The target is a pentatricopeptide repeat-containing protein from Pentapetalae.

Target sequence: MAKDMNKGGFELESSTYDALISACIGLKSIRGVKRVFSYMSSNGFELDLYMRNRVLLMHVKCGMMIDARRLFVEMPEKNLVSWNMIIGGLVDSSDYAEVFRLFYIMWEESLDGGSRTFAMMIQASAGLGHIFVGRQLHT

Starting minibinder sequence: MKSKKKMKKMIKAIKRAMRVFRRVRRRLRKKLKKAGDPDYKKFRRKARKVFRFFYELIRDFKQDLKEEREEEEEEEEEEEEQ

This is the structural model for those sequences.
């Protein structure tokens, strides 16, 4: 329900932004991501951890990894969901060395990634092996 | 095909959000007008900005769909020529 309460005019509720973020993800719409995030920013909508994770996810799922990394670094608070999102995006973009680096940081901060994180690490290891074999054939 | 179903679902969700927003806008407008609020003009301007945002967002999504369809047609033509 949109409770645009507003003391300064119409402001969209977090549930509305949540639905718009889901639309951008489902469509893989870079145009949509830029428009939604710009609108959120220009209206001074304060982002809690949940919404920061949703914004991060929409950038990751649309392949906007330069922006996603910046957003991740800028988050004042991160949880397991935040870490798995950025690692998953790096796996999808084949940046396997960065996957290992972030995994070690996550492990040192005593965050238990669980089976999902281990599955991504296995995938990154396999991907790194394929890249290494390809380089040997070309040299 | 699957991309087309996802798109229809997402556009429907956006249209649902727009209907909720229209309902809220109508209620708030009545409250501000009834109270004689001197900021009624600012309310109308803000409401127009919100509608423009949704309209442009839907336009962006429709453009993405058009480009995806054009890419699919180009791939089909290339496959038929082979």
């Amino acid at each position: 329900m949109a409770k645009d309460m507003n003391k300064g005019g119409f402001e969209l509720e977090s549930s509305t932004y949540d639905a718009l973020i889901s639309a951008c993800i489902g469509l893989k719409s870079i145009r949509g991501v830029k428009r939604v995030f710009s609108y959120m920013s220009s209206n001074g909508f304060e982002l809690d951890l949940y919404m920061r994770n949703r914004v991060l996810l929409m950038h990751v799922k649309c392949g906007m990894m330069i922006d996603a990394r910046r957003l991740f670094v800028e988050m004042p608070e991160k949880n397991l969901v935040s870490w798995n999102m950025i690692i998953g995006g790096l796996v999808d973009s084949s940046d396997y060395a960065e996957v290992f680096r972030l995994f070690y940081i996550m492990w040192e901060e005593s965050l238990d990634g669980g089976s999902r994180t281990f599955a991504m690490m296995i995938q990154a290891s396999a991907g790194l092996g394929h890249i290494f074999v390809g380089r040997q054939l070309h040299t | 095909m699957k991309s087309k179903k996802k798109m229809k679902k997402m556009i429907k969700a956006i249209k649902r959000a727009m209907r909720v927003f229209r309902r809220v806008r109508r209620r708030l407008r009545k409250k501000l007008k009834k109270a004689g609020d001197p900021d009624y003009k600012k309310f109308r301007r803000k409401a127009r900005k919100v509608f423009r945002f949704f309209y442009e967002l839907i336009r962006d999504f429709k453009q993405d769909l058009k480009e995806e369809r054009e890419e699919e047609e180009e791939e089909e033509e290339e496959e038929e020529e082979q």

Every structure and every verdict on binding here came from prediction, and nothing was measured in an experiment.

We began with the edit V20L, in the binder's first helix, where the valine had no consistent contact with the target. Predicted affinity increased sharply, and this design became the baseline. The new leucine reached the target's A19 and L20, and the whole binder shifted. Binder A13 came against target A23 and L27, while binder M7 left L27, M10 left A23, and D60 stopped lying along the target's R35. Leucine's extra carbon probably bridged a gap to a nonpolar patch, although the rearrangement may have contributed too.

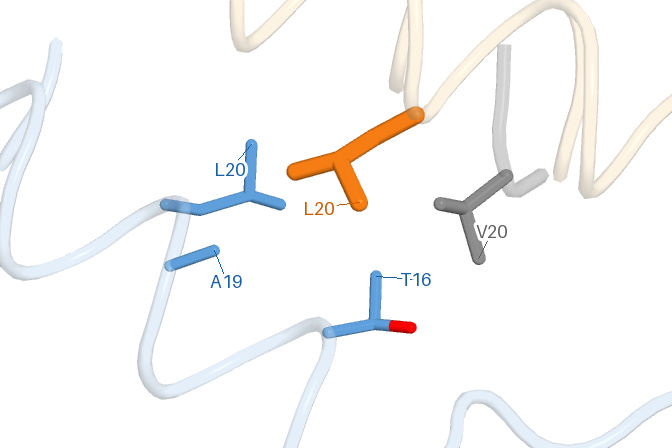
V20L beside target T16, A19 and L20, with the old binder laid onto the new pose, the old side chain in gray, the new one in orange and target residues in blue. Each close-up shows one of several predicted models, with close polar atoms joined by dashes; a bond that most other predictions lack is treated as absent in the text.

The next step was A47M, in the second helix, where the small alanine sat against F10 in a loop of the target. The predicted effect was strongly negative. Methionine still touched F10, but the binder moved, partly undoing the earlier shift. Its A13 lost target A23 and L27, and its M10 traded L27 for A23, while its M7 returned to L27 and its I14 met target L20. The likely lesson was that there was little room beside F10, so a long side chain could fit only by displacing the binder.

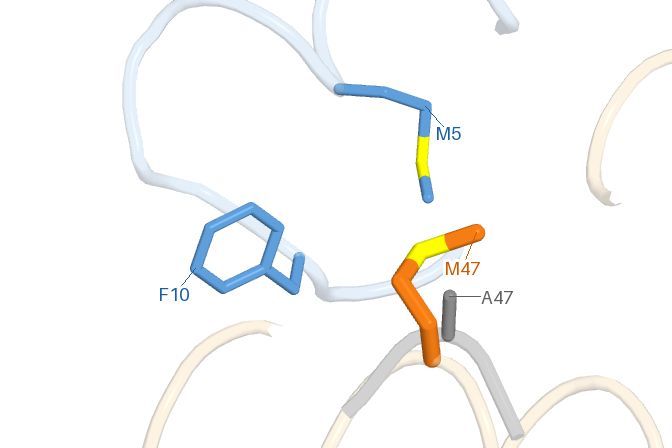
A47M shown with target M5 and F10.

Then came F53Y. This phenylalanine in the binder's second helix lay among the target's L12, L20, R35, V36 and Y39. The edit was predicted to impair binding severely, and the variant could not be placed on the target with confidence, so there were no new contacts to read. Tyrosine differs only by a hydroxyl group. In such an enclosed, mostly nonpolar site, that group may have lacked both space and a hydrogen-bond partner.

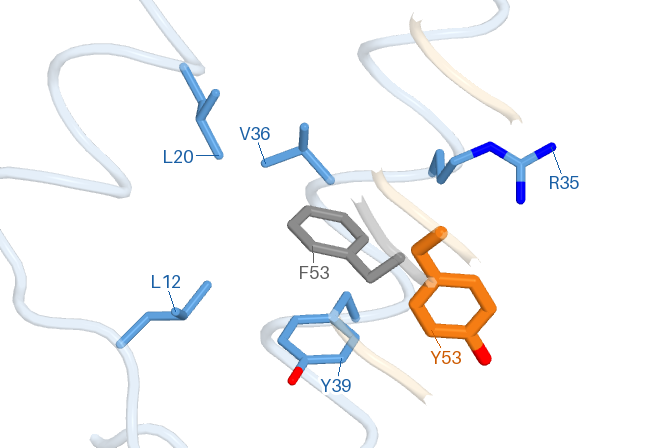
F53Y laid onto the earlier design's pose, among target L12, L20, R35, V36 and Y39.

One turn back along that helix, we come to V50I. The valine only grazed the target's F10, L12 and Y39. Predicted affinity was essentially unchanged, and the baseline kept valine. Isoleucine did make firmer contact with target L12, so the extra carbon apparently fitted, but an added contact did not by itself make a better design.

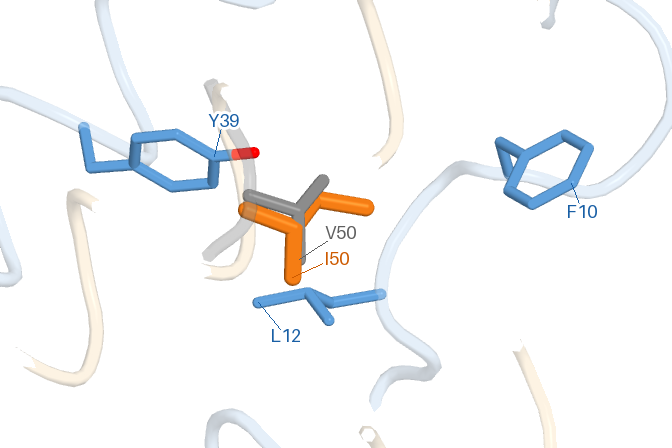
V50I with target F10, L12 and Y39.

The edit L28N took us back to the first helix, where the leucine rested against the ring of target F10. Here the predicted effect was negative. Asparagine kept no lasting contact with the target. It is about as large as leucine but ends in a polar amide, so the design probably lost a useful piece of nonpolar cover for that ring.

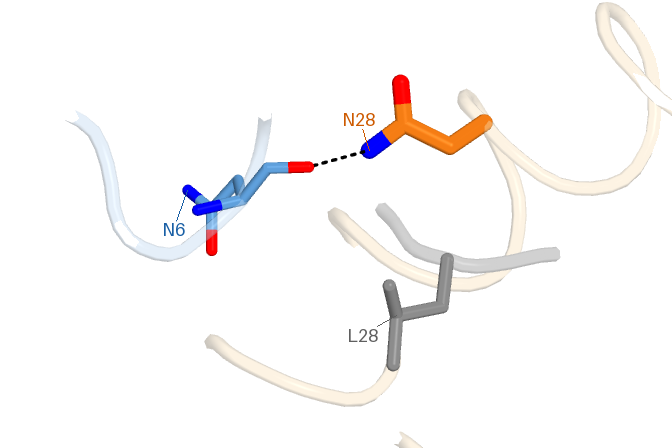
L28N near target N6, with the old binder laid onto the new pose.

With F53R, the binder's phenylalanine among target L12, L20, R35, V36 and Y39 was exchanged for arginine. Predicted affinity decreased steeply, and no reliable bound arrangement emerged. Arginine would have brought a positive charge into a greasy site, next to the target's own positive R35. Taken with the tyrosine result, this suggested that the site wanted a side chain with no polar group at its tip.

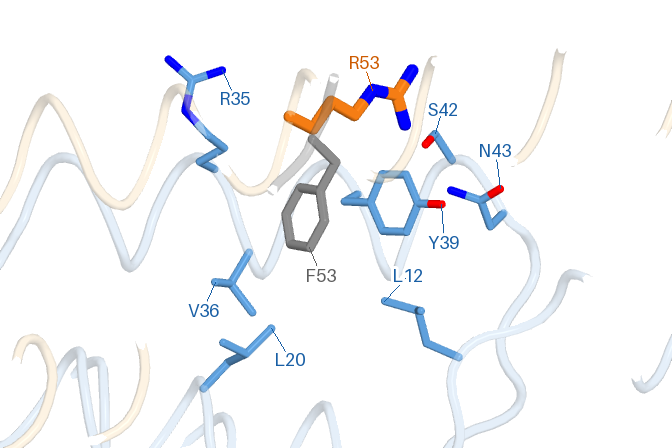
F53R laid onto the earlier design's pose, with target L12, L20, R35, V36, Y39, S42 and N43.

Now consider E56D. The glutamate, in the binder's second helix, lay alongside target R35 and formed a salt bridge with it. The edit had no appreciable predicted effect and was not carried forward. Aspartate preserved both the contact and the salt bridge despite being one carbon shorter. Arginine is long and flexible, which may explain why it could pair with either acid.

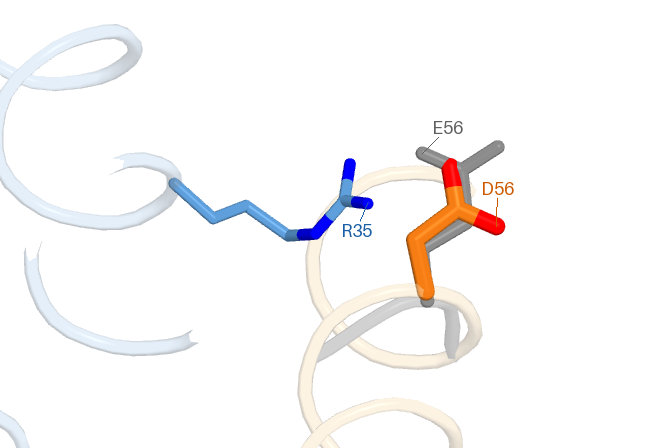
E56D next to target R35.

Next door was L57K, replacing a leucine that nestled against the target's L20, G32, R35 and V36. This step was predicted to impair binding greatly, and it left the binder without a trustworthy position on the target. Lysine has a hydrocarbon stem, but it ends in a positive charge. As with arginine at binder position 53, the probable cost was taking that charge out of water and putting it near target R35.

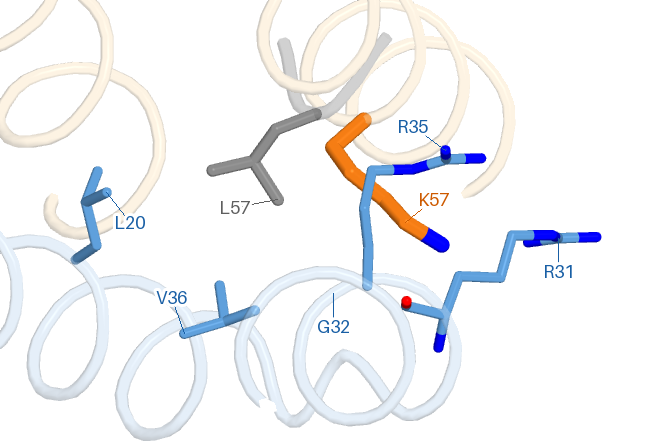
L57K laid onto the earlier design's pose, with target L20, R31, G32, R35 and V36.

The step L20M revisited the binder's position 20, whose leucine touched A19 and L20 of the target. Predicted affinity decreased, so leucine stayed. Methionine reached the same residues, which meant that the contacts alone did not explain the difference. One possibility is shape: valine was too short, methionine was long enough but slender and flexible, and branched leucine filled the space best.

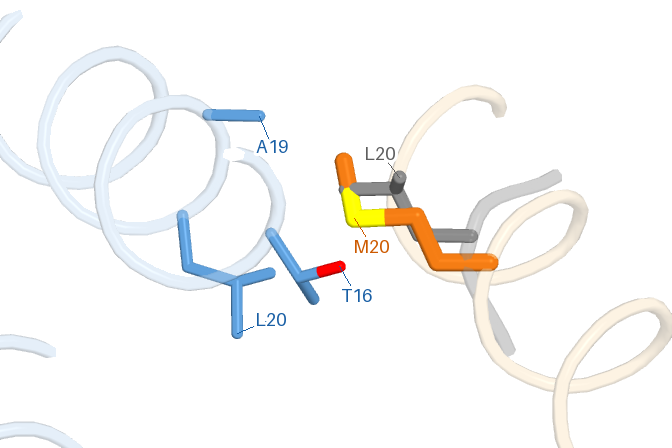
Binder edit L20M facing target T16, A19 and L20.

Farther along the first helix came K31E, a reversal of charge at a lysine that touched G9 in the target's loop. The edit was predicted to improve binding, and it joined V20L in the baseline. Glutamate lay against target F10 instead of G9. It formed no salt bridge with the target, so the benefit may have come from its stem helping to cover the ring. An acid might also have eased repulsion in this lysine- and arginine-rich stretch of the binder, but the step could not separate those explanations.

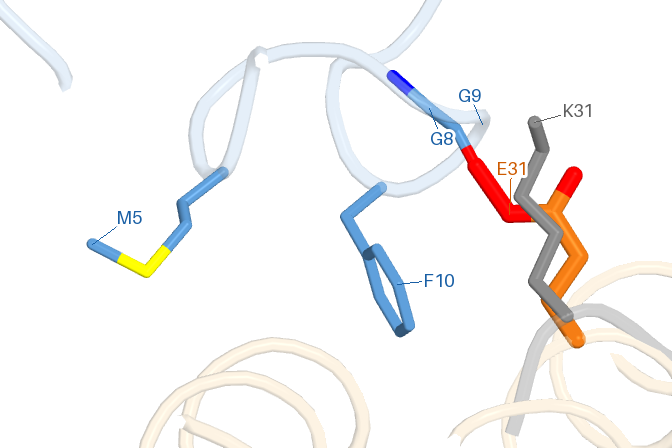
K31E with target M5, G8, G9 and F10.

Across on the second helix, F43R replaced another of the binder's contacts with target F10, this one an aromatic ring. Predicted affinity held about level, and the baseline was left alone. Arginine also lay against F10, although binder L32 lost its contact with that residue. Arginine's long stem and flat charged end can both sit against an aromatic ring, and this position was presumably open enough to keep the charge in water.

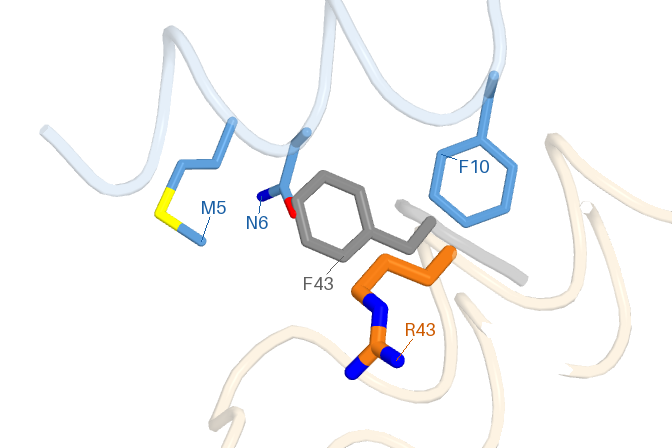
F43R with target M5, N6 and F10.

We turn to F61H, near the other end of the interface, where the binder's phenylalanine met target A23, C24, L27 and S29. The predicted effect was large and negative, with no dependable model of the complex. Histidine kept a flat ring, but a smaller and much more polar one. It probably could not replace the nonpolar surface that phenylalanine offered to this part of the target.

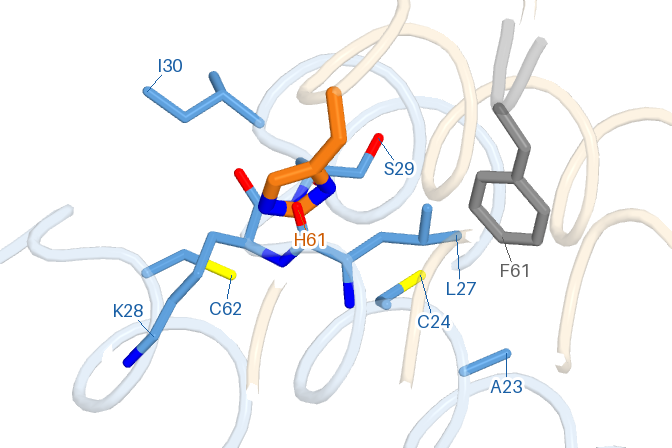
F61H laid onto the earlier design's pose, with target A23, C24, L27, K28, S29, I30 and C62.

The edit V50I was then tried on the baseline that carried E31. As before, the valine made only glancing contact with target F10, L12 and Y39. The predicted effect was again neutral, and valine remained. This time isoleucine settled against both F10 and L12. On either background, then, the position seemed to accept a little more bulk without profiting from it.

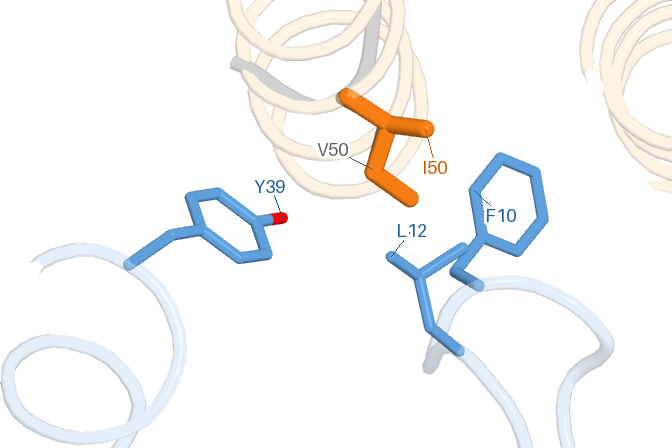
V50I in the E31 background, with target F10, L12 and Y39.

In F54Y, a hydroxyl was added to the second-helix phenylalanine that rested on the target's L12 and L20. Predicted affinity decreased by a wide margin. Tyrosine still touched both leucines, so no lost contact accounted for the result. A reasonable inference, echoing binder position 53, was that the hydroxyl ended up in nonpolar surroundings that could not compensate it for leaving water.

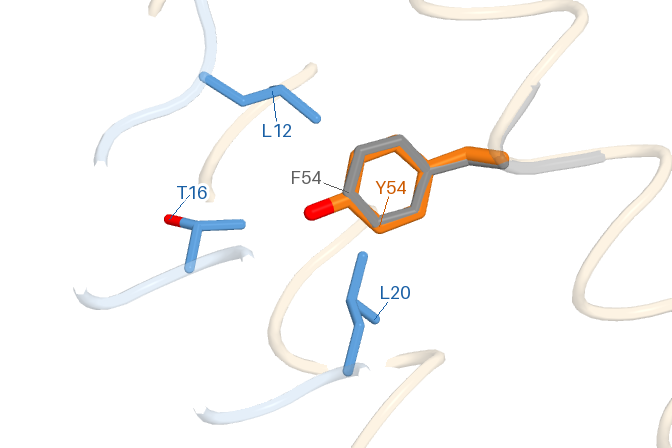
F54Y with target L12, T16 and L20.

Back on the first helix, V24F put a large ring in place of a valine that contacted target L12. This was predicted to impair binding. Phenylalanine kept L12 and also reached target F10, but binder L32 lost its own hold on F10. That contact had also vanished in F43R at no clear predicted cost, so it was unlikely to be the whole story. The ring may simply have crowded a space that suited valine.

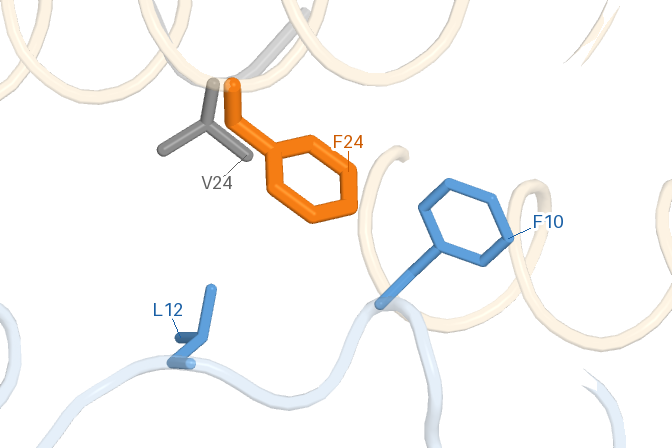
V24F with target F10 and L12.

The step F43P returned to the binder's phenylalanine beside target F10 and made it a proline. The predicted effect was heavily negative, even though proline still touched F10. Since arginine had been tolerated here, loss of the aromatic ring was an unlikely explanation. Proline lacks the backbone hydrogen that helices use for hydrogen bonding, so it probably distorted the second helix, and its short side chain may also have covered F10 less well.

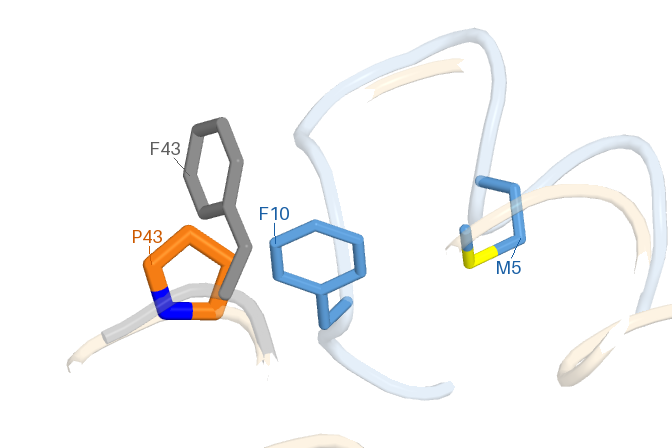
F43P with target M5 and F10.

Near the start of the first helix, M10I changed a methionine that leaned on target L27. Predicted affinity decreased. Isoleucine retained that contact, but binder I14 came away from L27, and binder D64 no longer sat snugly against target S29. Isoleucine is shorter and branches right beside the backbone, so it may have nudged this end of the binder out of place where flexible methionine could adapt.

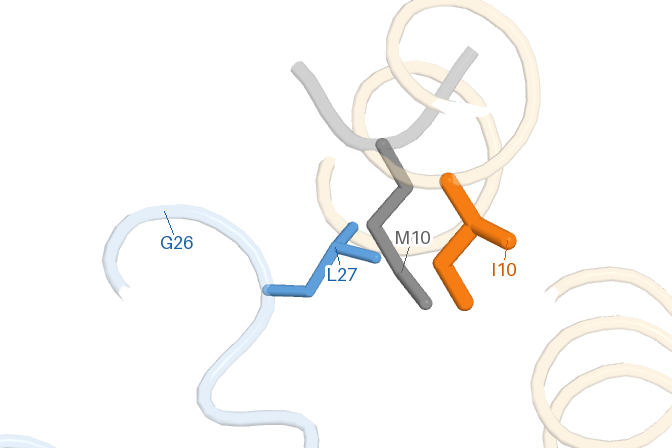
M10I with target G26 and L27.

With L28Y, tyrosine replaced the binder's leucine against target F10. The edit was predicted neither to improve nor to impair binding noticeably, and leucine was retained. Tyrosine maintained the F10 contact, which asparagine had failed to do. This position therefore seemed to need a sizable nonpolar surface, whether aliphatic or aromatic, and it could accommodate a hydroxyl.

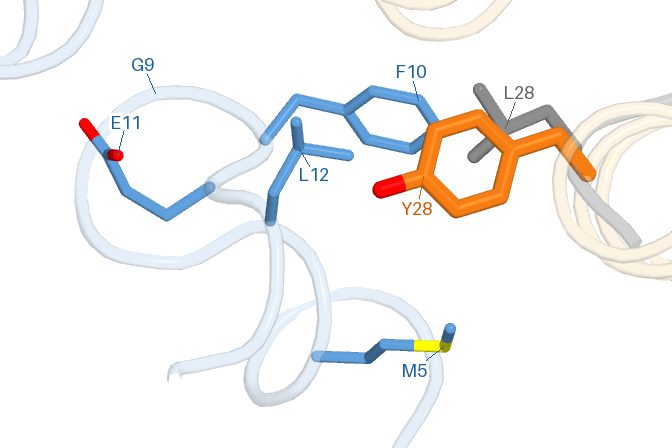
L28Y with target M5, G9, F10, E11 and L12.

The best design overall thus carried two edits, V20L and K31E. Its interface was modelled with confidence, and its predicted affinity was far higher than that of the starting design.

Final sequence: MKSKKKMKKMIKAIKRAMRLFRRVRRRLRKELKKAGDPDYKKFRRKARKVFRFFYELIRDFKQDLKEEREEEEEEEEEEEEQ

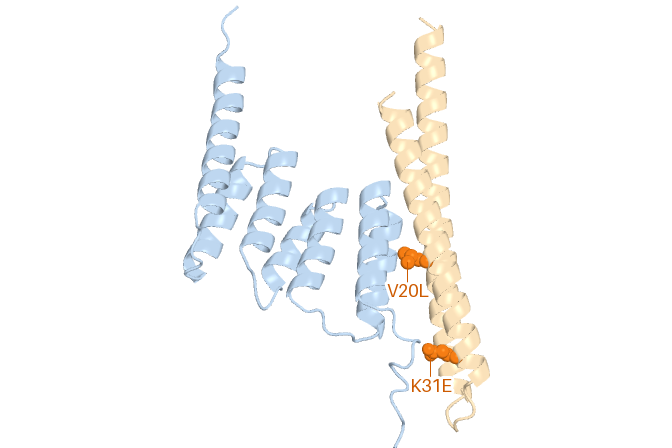
The whole final complex, with the target in pale blue, the binder in pale orange and the side chains changed by V20L and K31E as orange spheres.

So what did this target want from a binder? Above all, the predictions favored a nonpolar core on the second helix: binder F53, F54 and L57 over the surface around target L12, L20 and V36, and binder F61 against target A23, C24 and L27. Every polar or charged replacement tried there was strongly disfavored, even a single added hydroxyl. On the first helix, they favored leucine at position 20 over valine or methionine, the compact valine at 24 over phenylalanine, and methionine at 10 over isoleucine.

Around the target's F10, the predictions allowed more variety. They favored leucine or tyrosine at binder position 28, glutamate over lysine at 31, phenylalanine or arginine at 43, and a small residue at 47, with valine or isoleucine equally acceptable at 50. At the edge, binder E56 and D60 paired with target R35, and binder D64 and E67 with target R31, though only position 56 was varied, and either acid served there. What the predictions argued against was polarity in the core or a short polar side chain at 28, extra bulk at 24 and 47, and proline in the helix at 43.